# Designing a minibinder for a DUF4283 domain-containing protein

Target, a DUF4283 domain-containing protein from Triticinae: MKWSAVGKAFSPRPFNKTVLEKTMQRAWGLHHEARFRDMGDNIFAVHFGSEGDWRHAMSNGPWQFDFNVLVLKEYDSNVRPSEMIFDKVDVWVRVTDLPPGKRTESFGRALGNWLGEVIKVDVDKDGMARGNQLRVRARISIFEPLVRVFFLKATQEENNRT

Starting minibinder: SSKAYEIIAKILEEAAGASEKEILKTIRKYVKKYEKSFGKEDVLAIIVLLGNIIKTLKDKDVIKDIKKIAKKLAKKFPKSKDVQNQLKKVLKL

Backbone model:
Amino acid sequence: MKWSAVGKAFSPRPFNKTVLEKTMQRAWGLHHEARFRDMGDNIFAVHFGSEGDWRHAMSNGPWQFDFNVLVLKEYDSNVRPSEMIFDKVDVWVRVTDLPPGKRTESFGRALGNWLGEVIKVDVDKDGMARGNQLRVRARISIFEPLVRVFFLKATQEENNRT
Amino acid sequence: SSKAYEIIAKILEEAAGASEKEILKTIRKYVKKYEKSFGKEDVLAIIVLLGNIIKTLKDKDVIKDIKKIAKKLAKKFPKSKDVQNQLKKVLKL
């Protein structure tokens, strides 16, 4: 199914589907209504109304619901819900006060590898940061203490950039 | 507190891509500068980072010295199971 994702809300209690829908449509800033399906165990499938909405939700986490981590993954119809693994979250790490010569993809990758898996480094086509800071997209385990340091900071920064 | 974020950012900024001895020097610099202000969550995050750094290193003396830093940090919270468990993971590297 096109423009789909699966997610898990790490709330200590079951989510209410209507509340999840309203909250995440607002948090994601969707232009088209998304449809949610409850899959049990705080796991849901979501079907976005446009490719733009889907790409935004998949690329611009971290997300939260009910003050807890919400993990999104690409939908894979070949995986049973009981076998789905939601153990990592992608975060933007922002590095400031770098000399211009270090605002590069290779430096960002070296830096990000100490945090987790590097997904990408935010550089232009010349390989340079688009401003006074270098942003690294890193995939970090939600079960490691390191995520607590970056998750709230990264969420606040993304929310403040609208 | 957010002291761990600040220290991790400075270590990343100054030490990524540097020689192993310069990485150690940078770690020592920023841990010493902020260690009096560390809470438990700060120590946990820094010990995790030190472990991740060790995985990229080959110099046995640098690795040994980074492990010493992790041990010193963990001593601040000797009754914390989380801190002691994280230290054990790092010492196995």
């Amino acid at each position: 199914m096109k423009w789909s994702a699966v997610g898990k809300a790490f709330s200590p209690r079951p989510f209410n589907k209507t509340v999840l829908e309203k909250t995440m449509q607002r948090a994601w800033g969707l232009h088209h209504e998304a449809r949610f399906r409850d899959m049990g165990d705080n796991i849901f499938a979501v079907h976005f109304g446009s490719e733009g909405d889907w790409r935004h939700a998949m690329s611009n986490g971290p997300w939260q619901f009910d003050f807890n981590v919400l993990v999104l993954k690409e939908y894979d119809s070949n995986v049973r819900p009981s076998e789905m693994i939601f153990d990592k979250v992608d975060v933007w790490v922002r590095v400031t006060d770098l000399p211009p010569g270090k605002r590069t993809e290779s430096f960002g990758r070296a830096l990000g590898n100490w945090l987790g898996e590097v997904i990408k480094v935010d550089v232009d086509k010349d390989g340079m940061a688009r401003g006074n800071q270098l942003r690294v997209r890193a995939r970090i385990s939600i079960f490691e203490p390191l995520v607590r340091v970056f998750f709230l900071k990264a969420t606040q920064e993304e929310n403040n950039r609208t | 507190s957010s002291k761990a974020y600040e220290i991790i950012a400075k270590i990343l900024e100054e030490a990524a891509g540097a020689s192993e001895k310069e990485i150690l020097k940078t770690i020592r610099k920023y841990v010493k500068k902020y260690e009096k202000s560390f809470g438990k969550e700060d120590v946990l995050a820094i010990i995790v980072l030190l472990g991740n750094i060790i995985k990229t290193l080959k110099d046995k003396d640098v690795i040994k010295d980074i492990k010493k830093i992790a041990k010193k940090l963990a001593k601040k919270f000797p009754k914390s199971k989380d801190v002691q468990n994280q230290l054990k993971k790092v010492l196995k590297l």

Every structure and binding effect described here is predicted by computation, not measured.

## The helices facing Trp114 and Val149

What does A15S/A45Y/I53L do to the starting design, the initial parent? Binder Ala15 and Ile53 rest against target Trp114, while Ala45 grazes the target's Pro145, Leu146 and Val149.

Prediction: The variant is far less likely to bind, and the parent stays. The model finds no reliable placement for it. Tyrosine may be too large for alanine's space, but any of the swaps could be responsible.

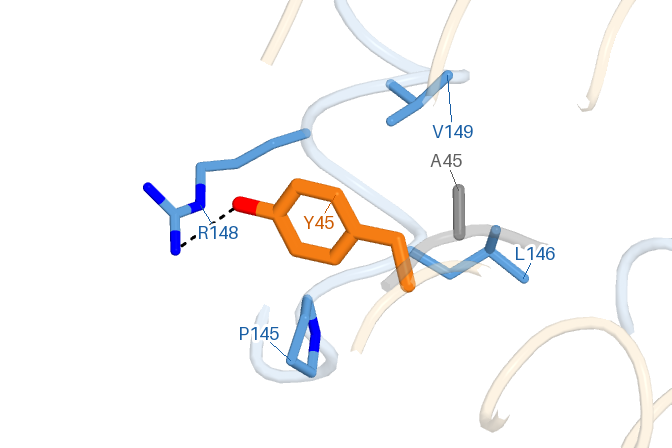
A45Y near target Pro145, Leu146, Arg148 and Val149, with the old side chain gray, the new one orange and target residues blue. Throughout, dashed lines are the polar contacts of just the one model drawn; the discussion ignores those that don't recur across predictions.

How does Y5E/L12Y/I53L fare? Binder Tyr5 lies against target Val149, Phe150 and Lys153, Leu12 against target Leu111, Trp114 and Leu115, and Ile53 against that same tryptophan.

Prediction: By the model, binding becomes far less likely, so the swaps are dropped. No dependable complex emerges. Putting a charge and a hydroxyl into largely nonpolar surroundings could be costly.

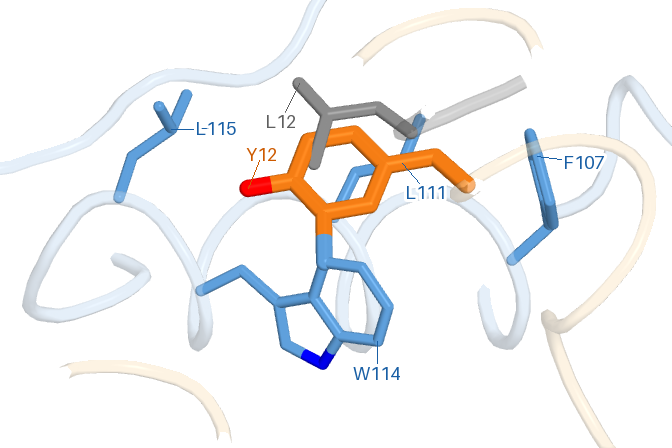
L12Y with target Phe107, Leu111, Trp114 and Leu115.

What follows from A4K/E13K/V48A? Binder Ala4 touches target Val149, and Val48 meets target Pro145 and Leu146. Binder Glu13 leans on target Val95 and Leu98 and hydrogen-bonds to the backbone of target Thr96.

Prediction: This variant is more likely to bind and becomes the parent. Lys13 keeps the glutamate's contacts and adds a hydrogen bond from its backbone to target Lys102. Lys4 still touches Val149, though near the like charge of target Arg148. Ala48 retains only Pro145, and binder Leu49 eases off Trp114. A positive charge at 13 may suit nearby target Asp97, but no swap can be credited alone.

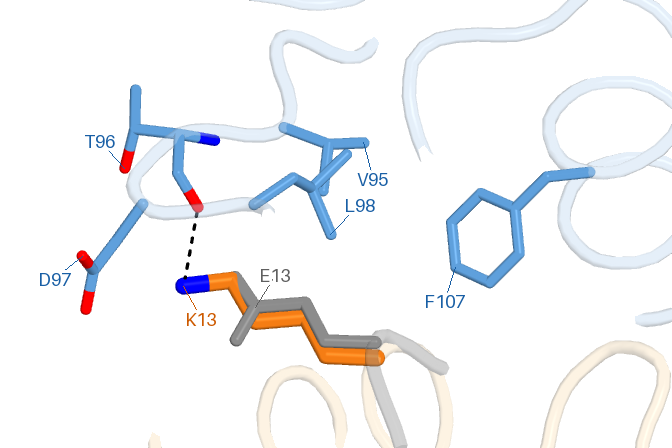
E13K with target Val95, Thr96, Asp97, Leu98 and Phe107.

What about L12F/L49F? Binder Leu12 sits among target Leu111, Trp114 and Leu115, while Leu49 only brushes target Trp114 and Leu146.

Prediction: The model rates it less likely to bind, and the parent stands. Phe12 keeps the leucine's partners and Phe49 presses on Trp114, but binder Lys13 loses its bond to target Lys102. The larger rings may shift the helices slightly out of position.

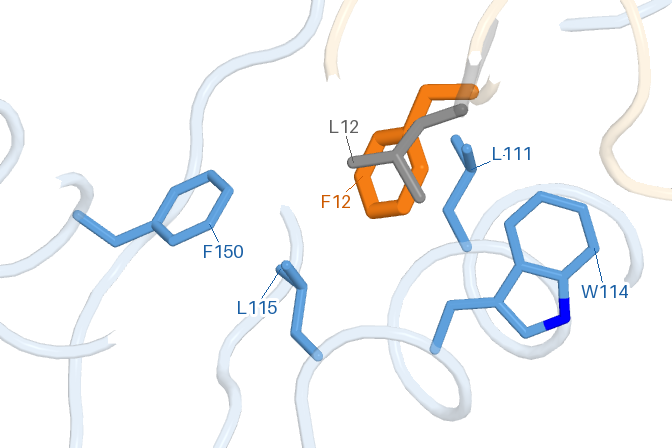
L12F with target Leu111, Trp114, Leu115 and Phe150.

## Helix 3 and the loop after helix 1

Does L44A change anything? Binder Leu44 rests on target Pro145.

Prediction: The variant is about as likely to bind as the parent, which is retained. Ala44 still reaches Pro145. Binder Asp82 replaces Glu41 in the salt bridge to target Arg148, and binder Gln86 gains a hydrogen bond to target Glu144. Leucine's extra bulk seems dispensable here.

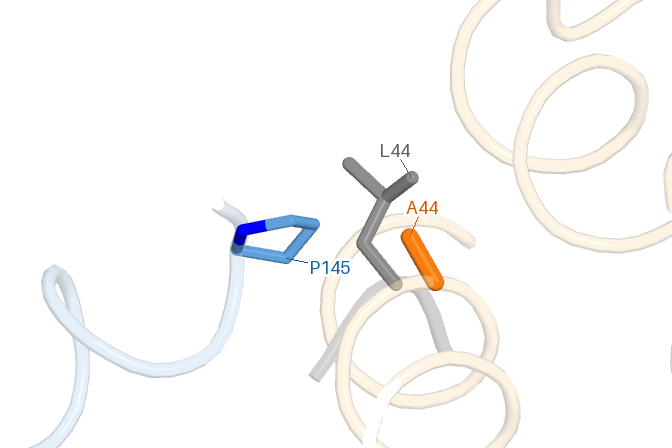
L44A beside target Pro145.

What happens with T56L? Binder Thr56 both touches target Trp114 and hydrogen-bonds to it.

Prediction: This swap alone makes the design far less likely to bind, and it is discarded. The model cannot place the binder with confidence. Leucine is larger and has no hydroxyl, so the lost hydrogen bond, crowding or both probably explain the drop.

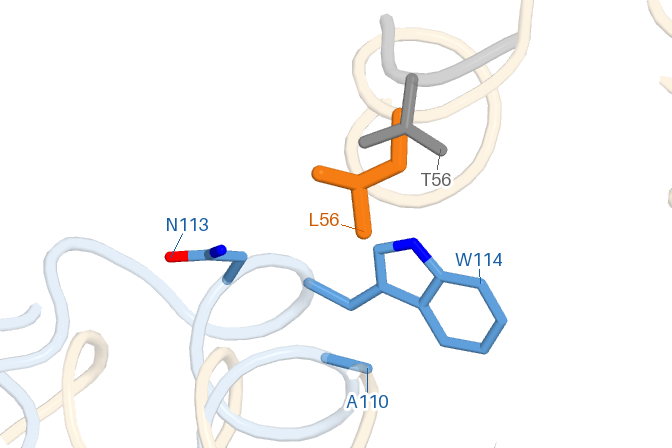
T56L, laid onto the parent's pose, with target Ala110, Asn113 and Trp114.

Where does A16V/A45S lead? In the parent, loop residue Ala16 touches target Phe107, Ala110 and Leu111, and Ala45 skims target Pro145, Leu146 and Val149.

Prediction: Binding is more likely by the model, and both swaps carry forward. Val16 keeps alanine's partners and also reaches Trp114, as binder Leu49 now does again. Ser45 remains marginal. Valine plausibly fills this nonpolar patch better, though the serine may contribute too.

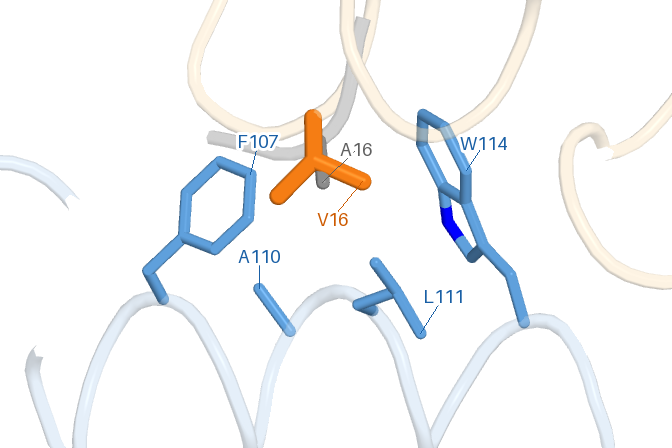
A16V with target Phe107, Ala110, Leu111 and Trp114.

## Helix 1 and its neighbors

What is the effect of L12I/K13Q? Binder Leu12 contacts target Leu111, Trp114 and Leu115, while Lys13 touches target Val95 and bonds to the backbone of target Thr96.

Prediction: The variant is far less likely to bind, so the parent remains. Ile12 misses Leu115. Gln13 gives up both Val95 and Thr96, forming a hydrogen bond from its backbone to target Lys102 instead. Isoleucine branches nearer the backbone than leucine and glutamine lacks lysine's length and charge, so either could loosen helix 1.

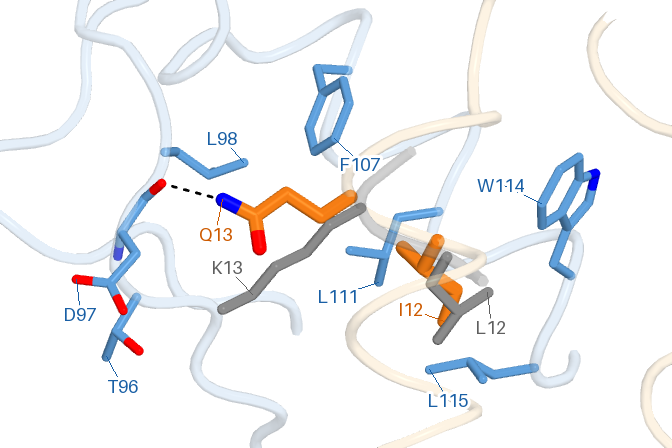
K13Q and L12I with target Thr96, Asp97, Leu98, Phe107, Leu111, Trp114 and Leu115.

And A9T? Binder Ala9 has no consistent contact with the target.

Prediction: The design is more likely to bind with this swap, which joins the parent. Thr9 just grazes target Phe150. Binder Tyr5 gains a hydrogen bond to the backbone of target Arg94, while Leu49 slips off Trp114. Threonine's own contact explains little, so it may act by subtly reseating helix 1.

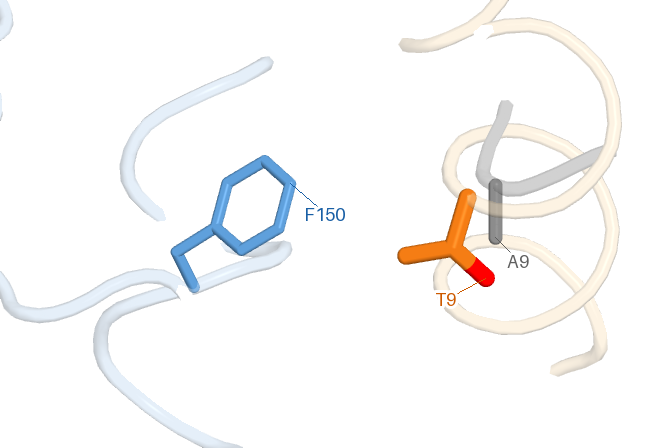
A9T beside target Phe150.

How does K13F/L49W/I53L compare? Binder Lys13 lies along target Val95 and Leu98 and bonds to the Thr96 backbone. Binder Leu49 lightly touches target Trp114, Leu115 and Leu146, and Ile53 leans on Trp114.

Prediction: The model finds it far less likely to bind, and the parent holds. No convincing complex forms. Phenylalanine cannot make a side-chain hydrogen bond, and tryptophan may crowd the interface. I53L appears only in combinations, so its share is unknown.

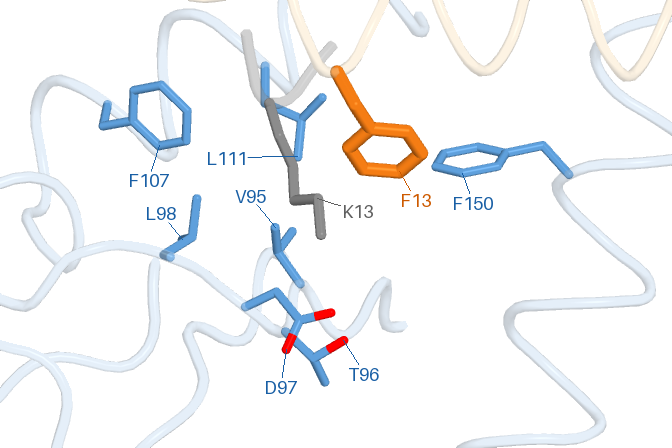
K13F with target Val95, Thr96, Asp97, Leu98, Phe107, Leu111 and Phe150.

## The Pro145 region and the sides of the interface

What comes of V16Q/A48T/Q86M? Binder Val16 contacts target Phe107, Ala110, Leu111 and Trp114. Binder Ala48 and Gln86 both meet target Pro145, and Ala48 also reaches target Leu146.

Prediction: This variant is less likely to bind and is set aside. All those contacts persist, and Gln16 adds a hydrogen bond to the Ala110 backbone, but binder Lys89 loses its salt bridge with target Glu144. That loss, or the cost of placing polar groups against nonpolar surfaces, may outweigh the new bond.

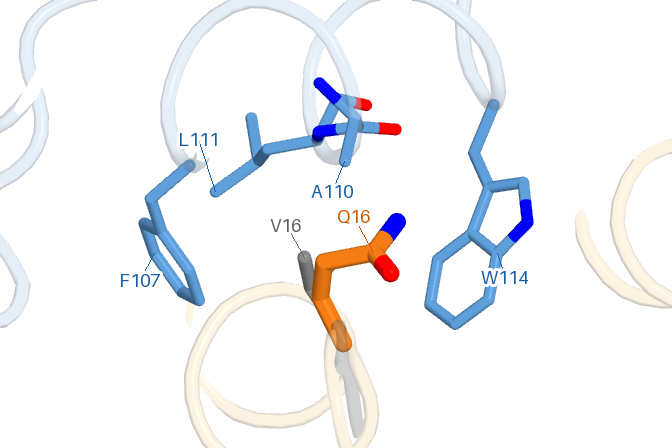
V16Q with target Phe107, Ala110, Leu111 and Trp114.

What does Y5K/A48L bring? Binder Tyr5 bonds to the backbone of target Arg94 and covers target Val149, Phe150 and Lys153. Binder Ala48 sits against target Pro145 and Leu146.

Prediction: Binding is far less likely in the model, and neither swap is kept. Lys5 retains only Val149 and approaches the like charge of Lys153, as binder Lys4 does with target Arg148. Leu48 trades Pro145 for target Glu144. Binder Leu49 regains Trp114, but Lys13 leaves Val95, Gln86 leaves Pro145 and the Lys89 salt bridge breaks. Repulsion, the missing ring and added bulk may together displace the binder.

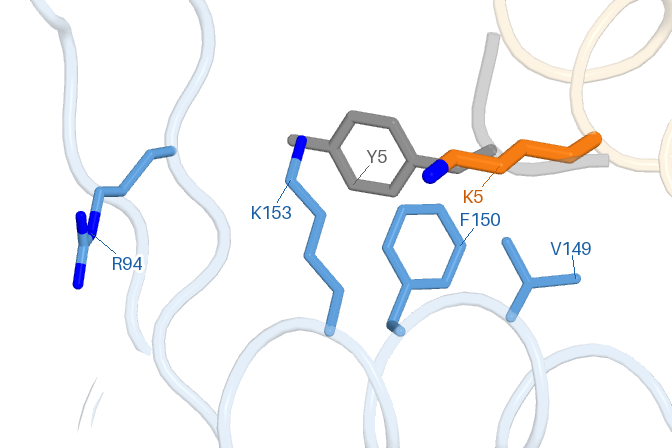
Y5K with target Arg94, Val149, Phe150 and Lys153.

What about Y5F/N52D? Besides resting on target Val149, Phe150 and Lys153, binder Tyr5 bonds to the Arg94 backbone. Binder Asn52 touches target Trp114 and bonds to its backbone.

Prediction: The variant is far less likely to bind, leaving the parent in place. Its position on the target is uncertain. Both swaps preserve shape but remove a hydrogen-bond donor, and aspartate adds a negative charge, which suggests that polar chemistry matters at one or both sites.

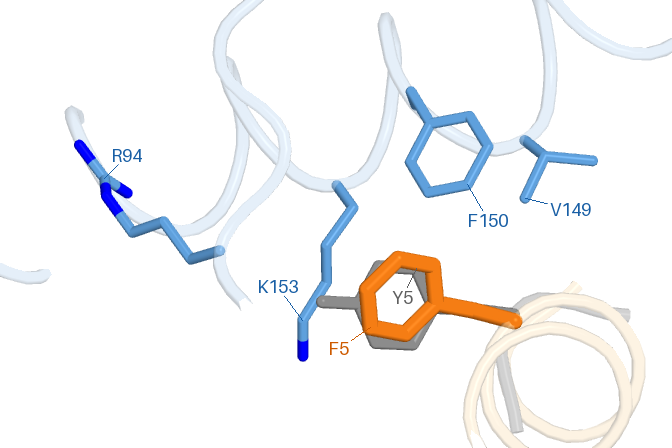
Y5F, laid onto the parent's pose, with target Arg94, Val149, Phe150 and Lys153.

## The patch from Phe107 to Leu115

How does V16A/N52R turn out? Binder Val16 meets target Phe107, Ala110, Leu111 and Trp114, while Asn52 lies against Trp114 and bonds to its backbone.

Prediction: By the model it is far less likely to bind, and the parent is unchanged. Both positions keep their partners, Arg52 adds a salt bridge to target Glu144, and binder Leu49 gains Leu146. However, binder Tyr5 loses Arg94, Ile8 loses Val149 and Ala48 loses Pro145. The long arginine may tilt the binder, while alanine may fill its patch less well.

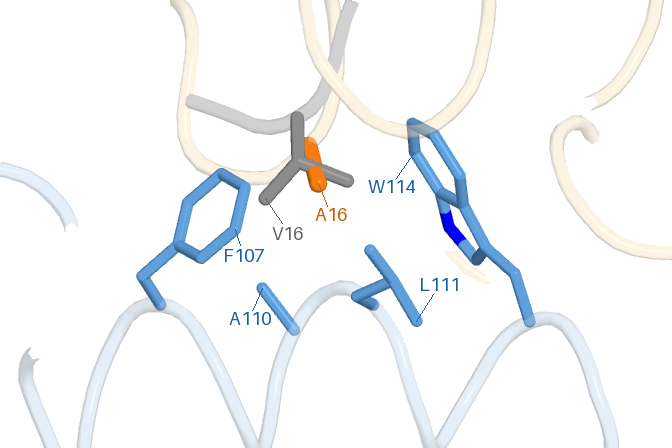
V16A with target Phe107, Ala110, Leu111 and Trp114.

What follows from L12S/V16T? Binder Leu12 and Val16 share target Leu111 and Trp114. Leu12 also reaches target Leu115, and Val16 reaches target Phe107 and Ala110.

Prediction: This pair leaves the design far less likely to bind and is not adopted. The model settles on no trustworthy arrangement. Shrinking position 12 and adding hydroxyls at both sites probably undermines the hydrophobic center of the interface.

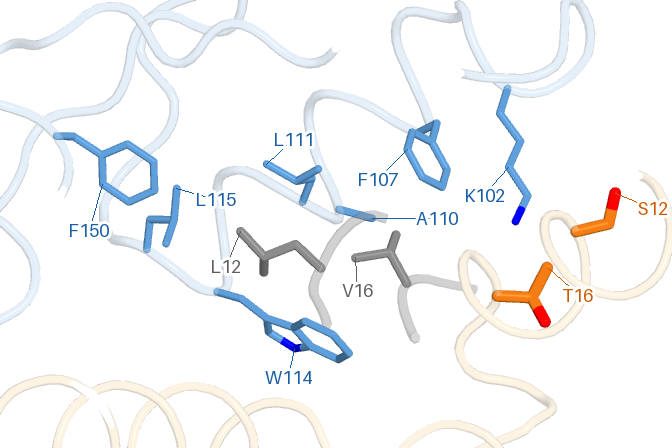
V16T and L12S, laid onto the parent's pose, with target Lys102, Phe107, Ala110, Leu111, Trp114, Leu115 and Phe150.

What does I8V/L12V/V16Y do? Binder Ile8 contacts target Val149 and Phe150, while Leu12 and Val16 together cover the target's patch from Phe107 to Leu115.

Prediction: The variant is far less likely to bind, and the parent stays. Val8 merely brushes Leu115, Val12 no longer reaches it, and Tyr16 keeps only Phe107 and Ala110. Binder Lys4, Lys13 and Ala48 lose Val149, Val95 and Pro145, respectively. Shorter side chains beside a bulky ring may rock helix 1 away from the target.

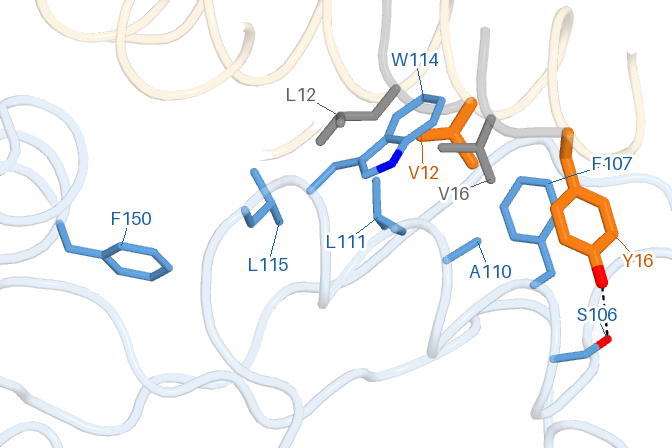
V16Y and L12V with target Ser106, Phe107, Ala110, Leu111, Trp114, Leu115 and Phe150.

## What this target wants from a binder

The best design carries A4K/A9T/E13K/A16V/A45S/V48A. It has a confidently modelled interface and is predicted to be far more likely to bind than the start.

Final sequence: SSKKYEIITKILKEAVGASEKEILKTIRKYVKKYEKSFGKEDVLSIIALLGNIIKTLKDKDVIKDIKKIAKKLAKKFPKSKDVQNQLKKVLKL

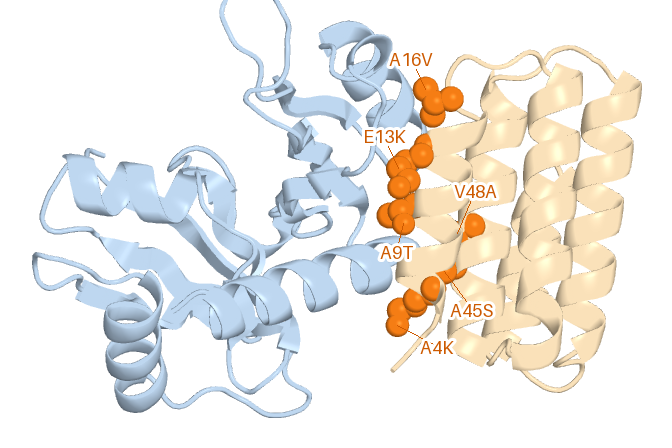
The final complex, with the target pale blue, the binder pale orange and side chains that differ from the start as orange spheres.

The predictions favor closely fitted nonpolar side chains around target Trp114 and its neighbors: binder Leu12 and Val16, supported by Ala15, Ile23 and Ile53. They also favor compact hydrogen-bonding residues beside that tryptophan, namely Asn52 and Thr56.

Along helix 1, the preferred design has Tyr5 and Ile8 covering target Val149 and Phe150, threonine at 9, and the long Lys13 reaching the Thr96 backbone. Near target Pro145, small Ala48 suffices and position 44 tolerates alanine. Binder Glu41 and Lys89 supply complementary charges for target Arg148 and Glu144.

The predictions argue against replacing Thr56 with leucine. Less certainly, since these swaps come in combinations, they disfavor replacing Tyr5, Leu12 or Asn52, putting polar residues at 16, and adding bulk at 45, 48 or 49. A new hydrogen bond or salt bridge does not rescue the variants that lose their fit elsewhere.